A leucine in a loop of 4-hydroxy-4-methyl-2-oxoglutarate aldolase, with a serine on one side and an arginine on the other, offers a binder both a nonpolar side chain and backbone groups for hydrogen bonding. This enzyme is the target, and the binder is a 122-residue nanobody. However reasonable they seem, the structures and binding effects described here are computed, not measured.

The target sequence is MTYPCLSKSTCDLYDQFLDEARVPSPIFRDFGGKRRFGGTVATVKCFEDNSRIKEQVATDGTGKVLVVDAGGSLRCAVLGDLVAGEAAKNGWEGIIVLGGVRDSAALAEIDIGIKALGTNPRKSVRRGEGSVALRIDIAGASVEDGDVVVCDEDGIIVLTEAQAKA

The starting nanobody is QVQLVESGGGSAQPGGSLRLSCAVSGSFSQLILLGWFRQAPGKQRELVARIIVPDDVKNYADSVKGRFTISRDNGWNTVYLQSNSLKPEDSAVYYCNVVGTPLGRPQPADYWGQGTQVTVSS

Computed backbone of the complex, before any changes:
Amino acid sequence: MTYPCLSKSTCDLYDQFLDEARVPSPIFRDFGGKRRFGGTVATVKCFEDNSRIKEQVATDGTGKVLVVDAGGSLRCAVLGDLVAGEAAKNGWEGIIVLGGVRDSAALAEIDIGIKALGTNPRKSVRRGEGSVALRIDIAGASVEDGDVVVCDEDGIIVLTEAQAKA
Amino acid sequence: QVQLVESGGGSAQPGGSLRLSCAVSGSFSQLILLGWFRQAPGKQRELVARIIVPDDVKNYADSVKGRFTISRDNGWNTVYLQSNSLKPEDSAVYYCNVVGTPLGRPQPADYWGQGTQVTVSS
């Protein structure tokens, strides 16, 4: 599904919706091969365990962005080059991680958008913990399945589906 | 050198209150997140409350909304958790957490205190 908002910059979308747009605090860095990306949101909530991330990226991600509340932890990475590569292969437009990533040089070569707080070479565990499809908060913005997110060099805008169609 | 030292834990009756403090030593070129997590025996560590530093925005776990308040001093040297209307389910080790970039370092990292026990009688 294609939304009019996906052809606009985050700044233009803010000008359109003003305070009705949700704008996460500017704490993310870009790591992927794309800096401009957007799509329909699918959420994950986890803490130092990437099981749900790995499962989600293995599904058809066409037109979607995975938005992950990983608790803000930088003790380990929940995303590396293999999982991000699988996401790109399966059509995911991007992954936003409130947490850490690894393999940053390799991530920069993958055709996917990635925003995260920082890096750690240590891997997370994979013990089947975490949840999908919950309403989450990423840096002060509430986000849930069916929202539309737009990302670029200036940050992140989160819109409802109704706003994304306007 | 970054160190986080929690204090203010202890025992409380149901309906009681505790004020947790976390002394943050060290200097940061960028502070990103300040907060409190907790962990009960056999459970995963979970977020209780945090401050998103650039915008000074507070987040709370649903289980503590309306009962707990996170705050900090003007210099970001101390983070507080005012824990009111305590329940037995609040019993856990509470950990202070900072995500940020210390002065002279190139990348952000996270830092944790040793934890302080909170026990609410059943």

Residues are numbered sequentially along each chain, without an antibody numbering scheme. The leucine is target L74, and the nanobody's CDR3 meets it through V99, P108 and D110. Framework residues F37, R45 and W112 lie against target F47, while CDR1 and CDR2 cover target I27. Each design mutates the parent, the best nanobody so far.

The first design changes D to G at position 55 in CDR2 and T to I at position 101 in CDR3, and computed binding goes up. Glycine gives up the aspartate's hydrogen bond to target S25, but the backbone of binder P54 now bonds to that serine. I101 grazes target R29, and binder P108 shifts from target L74 to R29, while binder Q107 loses its bond to target T119. Neither mutation can be credited alone, and both pass into the new parent.

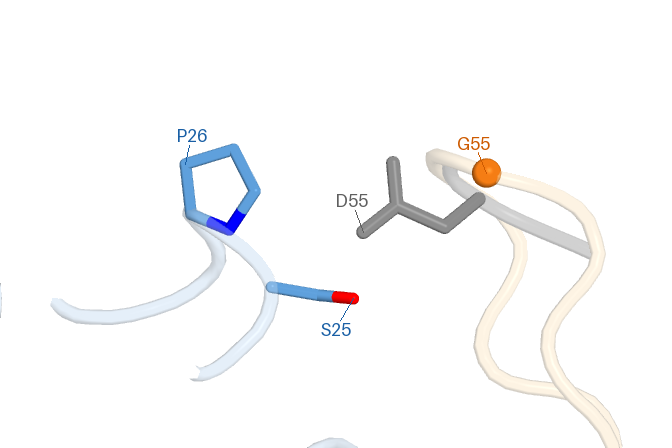
D to G at position 55 near target S25 and P26, with the old side chain gray, the new one orange and target residues blue. Dashes in these pictures mark polar contacts in a single prediction; the description keeps to bonds found in a majority of the models.

Changing P to S at position 106 and D to S at position 110, both in CDR3, gives a predicted gain. Unlike proline, serine has a backbone NH, and the backbone of S106 forms a hydrogen bond to target R29. S110 keeps the aspartate's bond to the backbone of target L74, though not to R75, and binder P108 regains L74. A small, neutral hydroxyl may suit this loop better than a carboxylate. Both serines are carried forward.

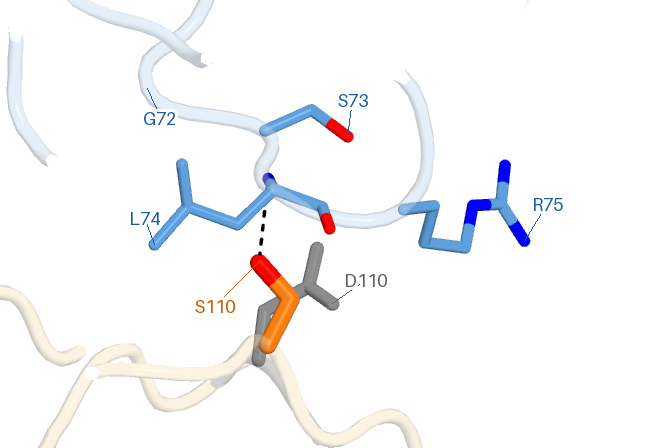
D to S at position 110 beside target G72, S73, L74 and R75.

The next design combines L to P at position 33, P to Y at position 54 and S to P at position 110. The predicted loss is large, and no reliable complex emerges. In the parent, L33 of CDR1 brushes target I27, G72 and L117, and P54 rests on I27. The new prolines may distort their loops, and tyrosine may be too bulky. The parent stays.

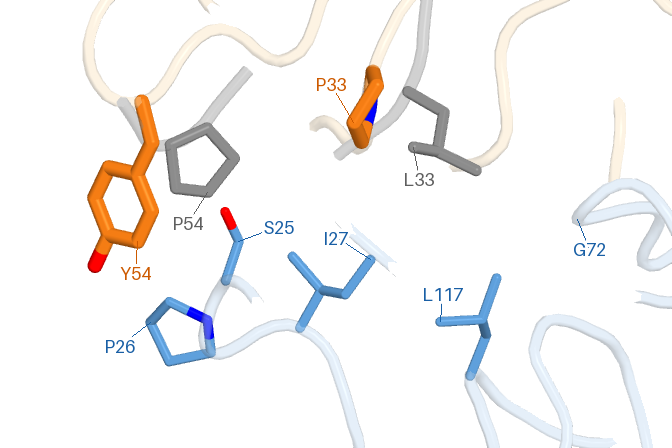
P to Y at position 54 and L to P at position 33, overlaid on the parent's pose near target I27, G72 and L117.

With V to Y at position 57 and P to W at position 108, computed binding falls sharply and the binder's placement becomes uncertain. V57 of CDR2 only skims target S25 and G140, but P108 fits against target R29 and L74, where tryptophan plausibly lacks room.

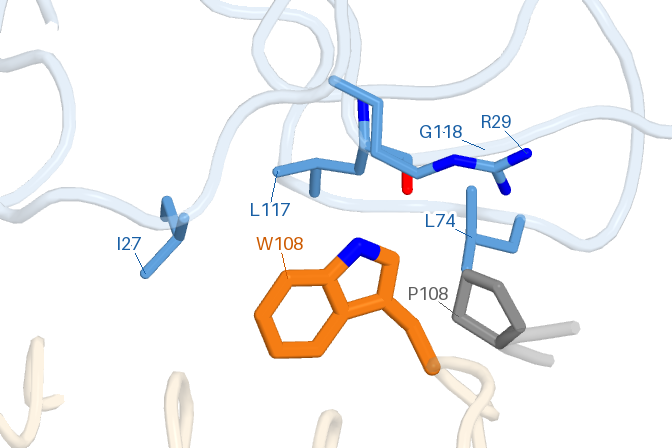
P to W at position 108 among target I27, R29, L74 and L117.

I to L at position 52, V to S at position 99 and S to L at position 110 bring a large predicted loss, again without a dependable structure. The mutations reshape the side chain touching target I27 and A139, make a nonpolar partner of target L74 polar, and remove the hydroxyl at 110. Any of these could be responsible.

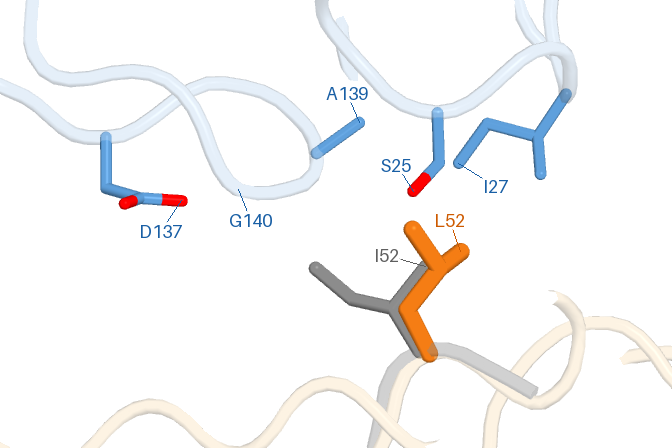
I to L at position 52, overlaid on the parent's pose near target S25, I27 and A139.

For L to I at position 33 with S to A at position 110, computed binding goes down steeply. I33 remains in light contact with the target. A110 still touches target L74 but cannot bond to its backbone, and binder R50 and P108 lose target G71 and L74, respectively. This suggests that small size alone is not enough at 110.

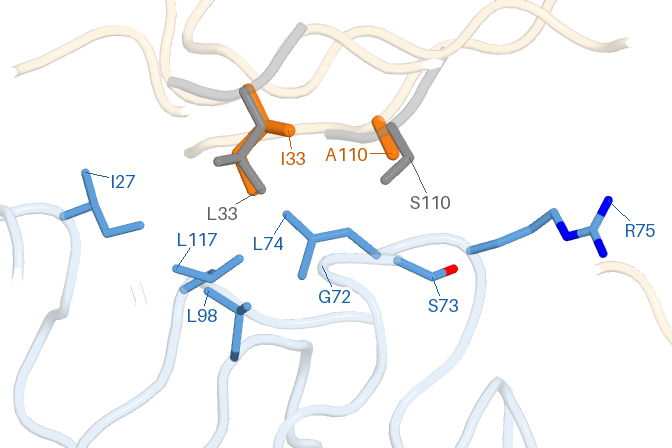
S to A at position 110 and L to I at position 33, with target I27, G72, L74 and L117.

P to V at position 54, G to D at position 55 and R to F at position 105 together yield a predicted gain. V54 lies against target P26, whereas the proline lay against I27. D55 restores the side-chain hydrogen bond to target S25, which binder I52 now touches too. Neither residue at 105 makes a lasting contact, so its contribution is unexplained. This design becomes the parent.

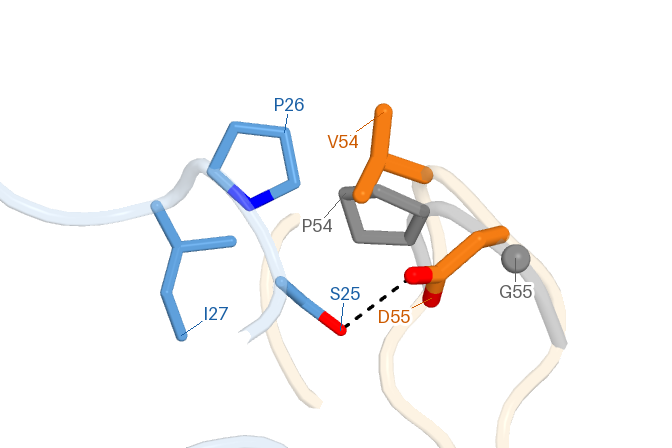
P to V at position 54 and G to D at position 55 beside target S25, P26 and I27.

Three starting residues return with V to P at position 54, I to T at position 101 and S to D at position 110, and computed binding drops heavily. D110 bonds to the backbone of target L74 and R75 but sits near the like charge of target E48. Binder I101's touch on target R29 goes, as do P108's contact there and binder Q44's bond to target E129. A regained salt bridge from binder R50 to target D69 evidently does not compensate.

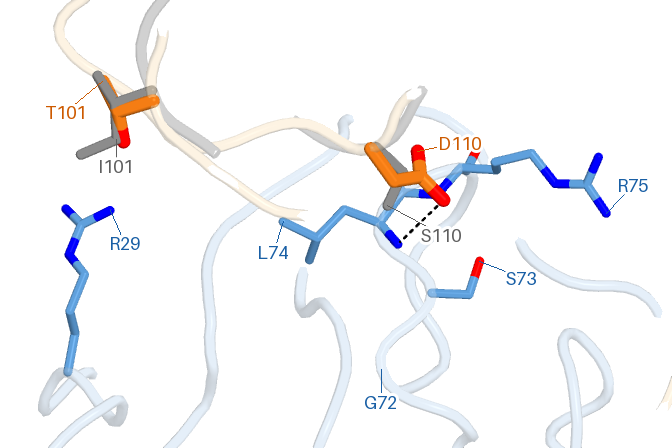
S to D at position 110 and I to T at position 101, with target R29, L74 and R75.

A to W at position 109 and S to F at position 110 produce a large predicted loss. W109 hardly reaches target L74, just like the alanine. F110 spreads over target G72 through R75 without the hydrogen bond, while binder R45, V99 and P108 come away from target F47, L74 and R29, respectively. The added bulk seems to displace contacts elsewhere.

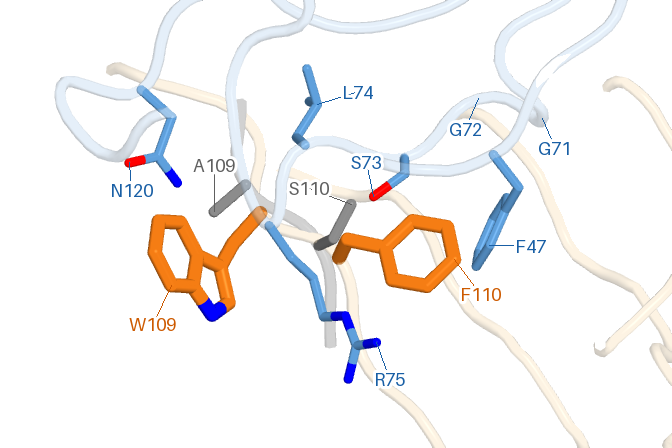
S to F at position 110 and A to W at position 109, with target F47 and G71 through R75.

Computed binding goes far down when I to L at position 101 and A to P at position 109 accompany S to F at position 110. No trustworthy complex is available to inspect, although phenylalanine again removes the hydroxyl facing target L74 and proline may constrain CDR3.

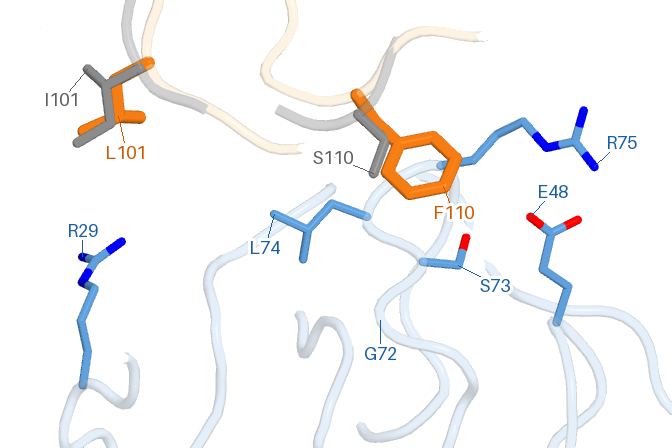
S to F at position 110 and I to L at position 101, with target R29, E48, L74 and R75.

V to P at position 54, A to G at position 109 and S to D at position 110 lead to a large predicted loss. P54 exchanges target P26 for I27, and binder Q44 and I52 lose target E129 and S25. D110 keeps the bond to the backbone of target L74, so that bond alone does not secure the parent's advantage.

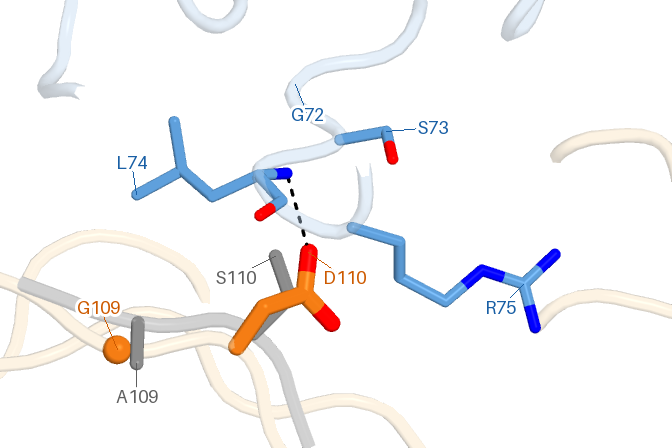
S to D at position 110 and A to G at position 109 beside target G72 through R75.

With I to T at position 101, S to P at position 106 and S to D at position 110, computed binding goes down, though less steeply than in the preceding design. Binder positions 101, 106 and 108 all lose touch with target R29, and D110 lies against target L74 and R75 without a hydrogen bond. CDR3 appears less well anchored at both sites.

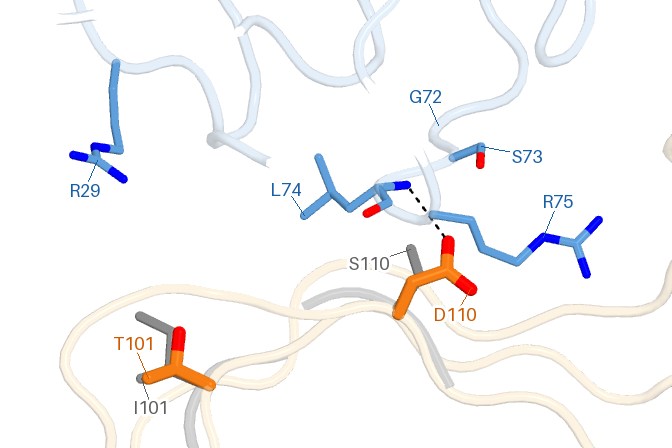
S to D at position 110 and I to T at position 101 near target R29, S73, L74 and R75.

The combination of I to T at position 101, A to G at position 109 and S to A at position 110 gives a large predicted loss. Alanine again lacks the bond to target L74. As in the other designs that reintroduce T101, binder P108 leaves target R29, hinting that isoleucine helps position the loop.

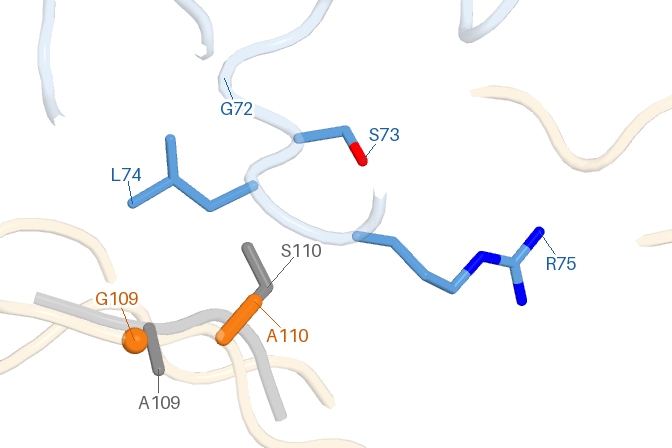
S to A at position 110 and A to G at position 109 beside target G72 through R75.

D to G at position 55, A to E at position 109 and S to D at position 110 send computed binding sharply down. The backbone of binder V54 takes over the bond to target S25, and D110 bonds to the backbone of target L74 and R75, but binder I52 and P108 lose S25 and L74. Glycine at 55 was part of an earlier gain, so the adjacent acids are likelier suspects.

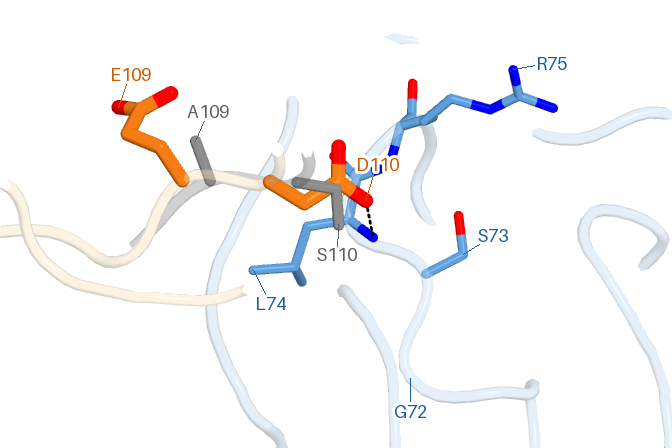
S to D at position 110 and A to E at position 109 beside target G72 through R75.

R to T at position 50 and D to L at position 55, both in CDR2, cause a large predicted loss and leave no credible docked structure. Threonine is probably too short to reach the backbone of target G71 as arginine does, and leucine's side chain cannot hydrogen bond to target S25.

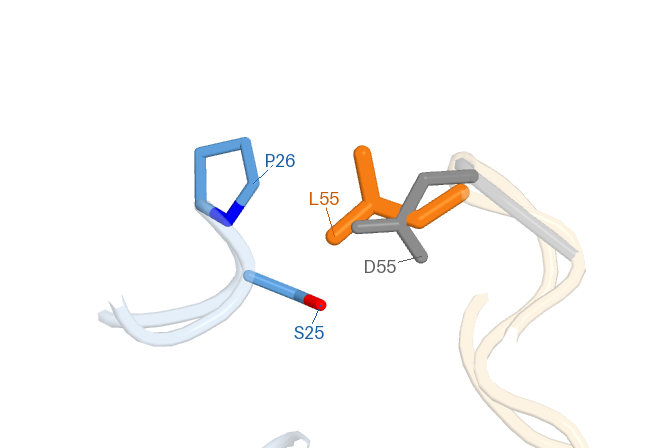
D to L at position 55, overlaid on the parent's pose near target S25 and P26.

After V to M at position 54, D to T at position 55 and P to R at position 108, computed binding is much lower and the pose unresolved. Long, flexible side chains replace the compact ones facing target P26 and R29, and R108 may also be repelled by that target arginine.

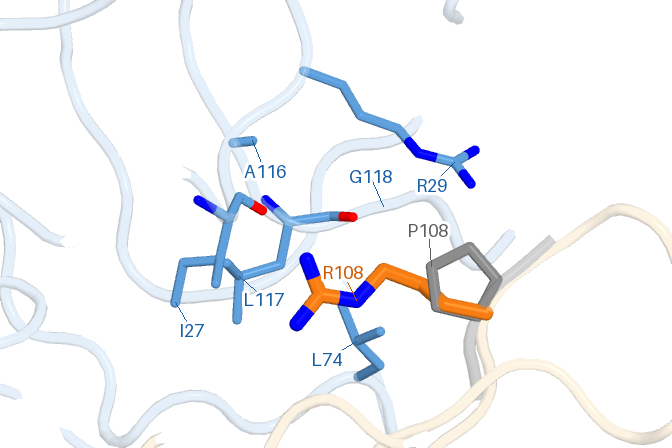
P to R at position 108, overlaid on the parent's pose near target I27, R29, L74 and L117.

S to P at position 106, A to G at position 109 and S to D at position 110 amount to a large predicted loss. D110 maintains the bond to target L74 and G109 still grazes it, but proline again coincides with loss of the backbone bond to target R29, which binder P108 also leaves.

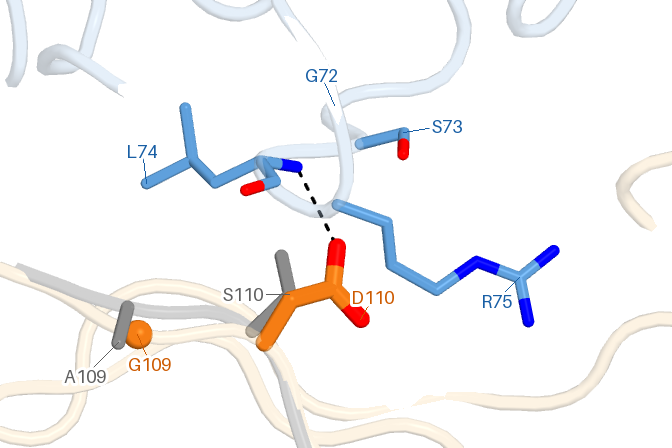
S to D at position 110 and A to G at position 109 beside target G72 through R75.

With D to S at position 55, S to G at position 106 and P to A at position 108, computed binding goes down markedly. S55 preserves the bond to target S25, although binder I52 loses that contact. G106 no longer holds target R29, and A108 only skims target L74, L117 and T119. CDR3 may have become too flexible to stay seated.

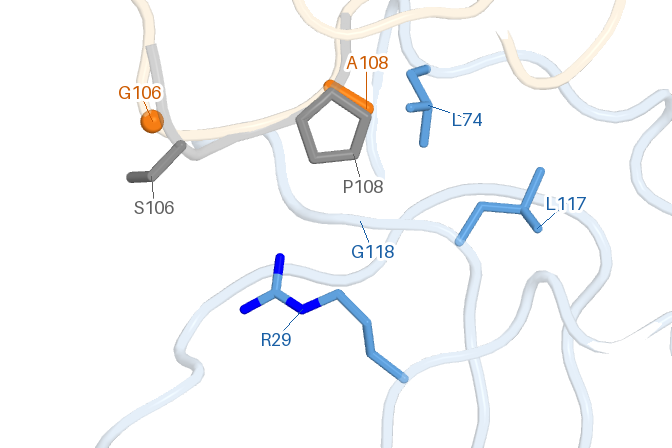
P to A at position 108 and S to G at position 106 near target R29, L74 and L117.

The best design overall is the seventh, a large predicted gain over the start with a confidently modelled interface. It differs from the starting nanobody by V54, I101, F105, S106 and S110.

Its sequence is QVQLVESGGGSAQPGGSLRLSCAVSGSFSQLILLGWFRQAPGKQRELVARIIVVDDVKNYADSVKGRFTISRDNGWNTVYLQSNSLKPEDSAVYYCNVVGIPLGFSQPASYWGQGTQVTVSS

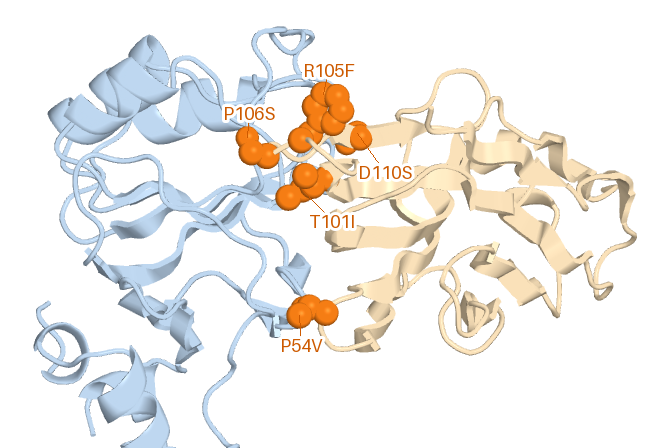
The final complex, with the target pale blue, the binder pale orange and side chains that differ from the start as orange spheres.

The predictions favor a CDR3 that spans target L74 and R29, with compact nonpolar residues at 99 and 108, isoleucine at 101, serine at 106 for a backbone bond to R29, and a small neutral hydroxyl at 110 for the backbone of L74. In CDR2 they favor arginine at 50 to reach target G71, branched nonpolar residues at 52 and 54 against target S25 and P26, and aspartate at 55, although glycine can be tolerated there. Binder F37, R45 and W112 cover target F47 and I32 covers target I27, while binder Q44 and D62 make polar links to target E129 and R135, though none of these binder residues is varied. The predictions disfavor replacing S110 with an acidic or nonpolar residue, putting proline or glycine at 106, and enlarging 54 or shrinking or enlarging 108. Because every design carries several mutations, these preferences are inferences from combinations.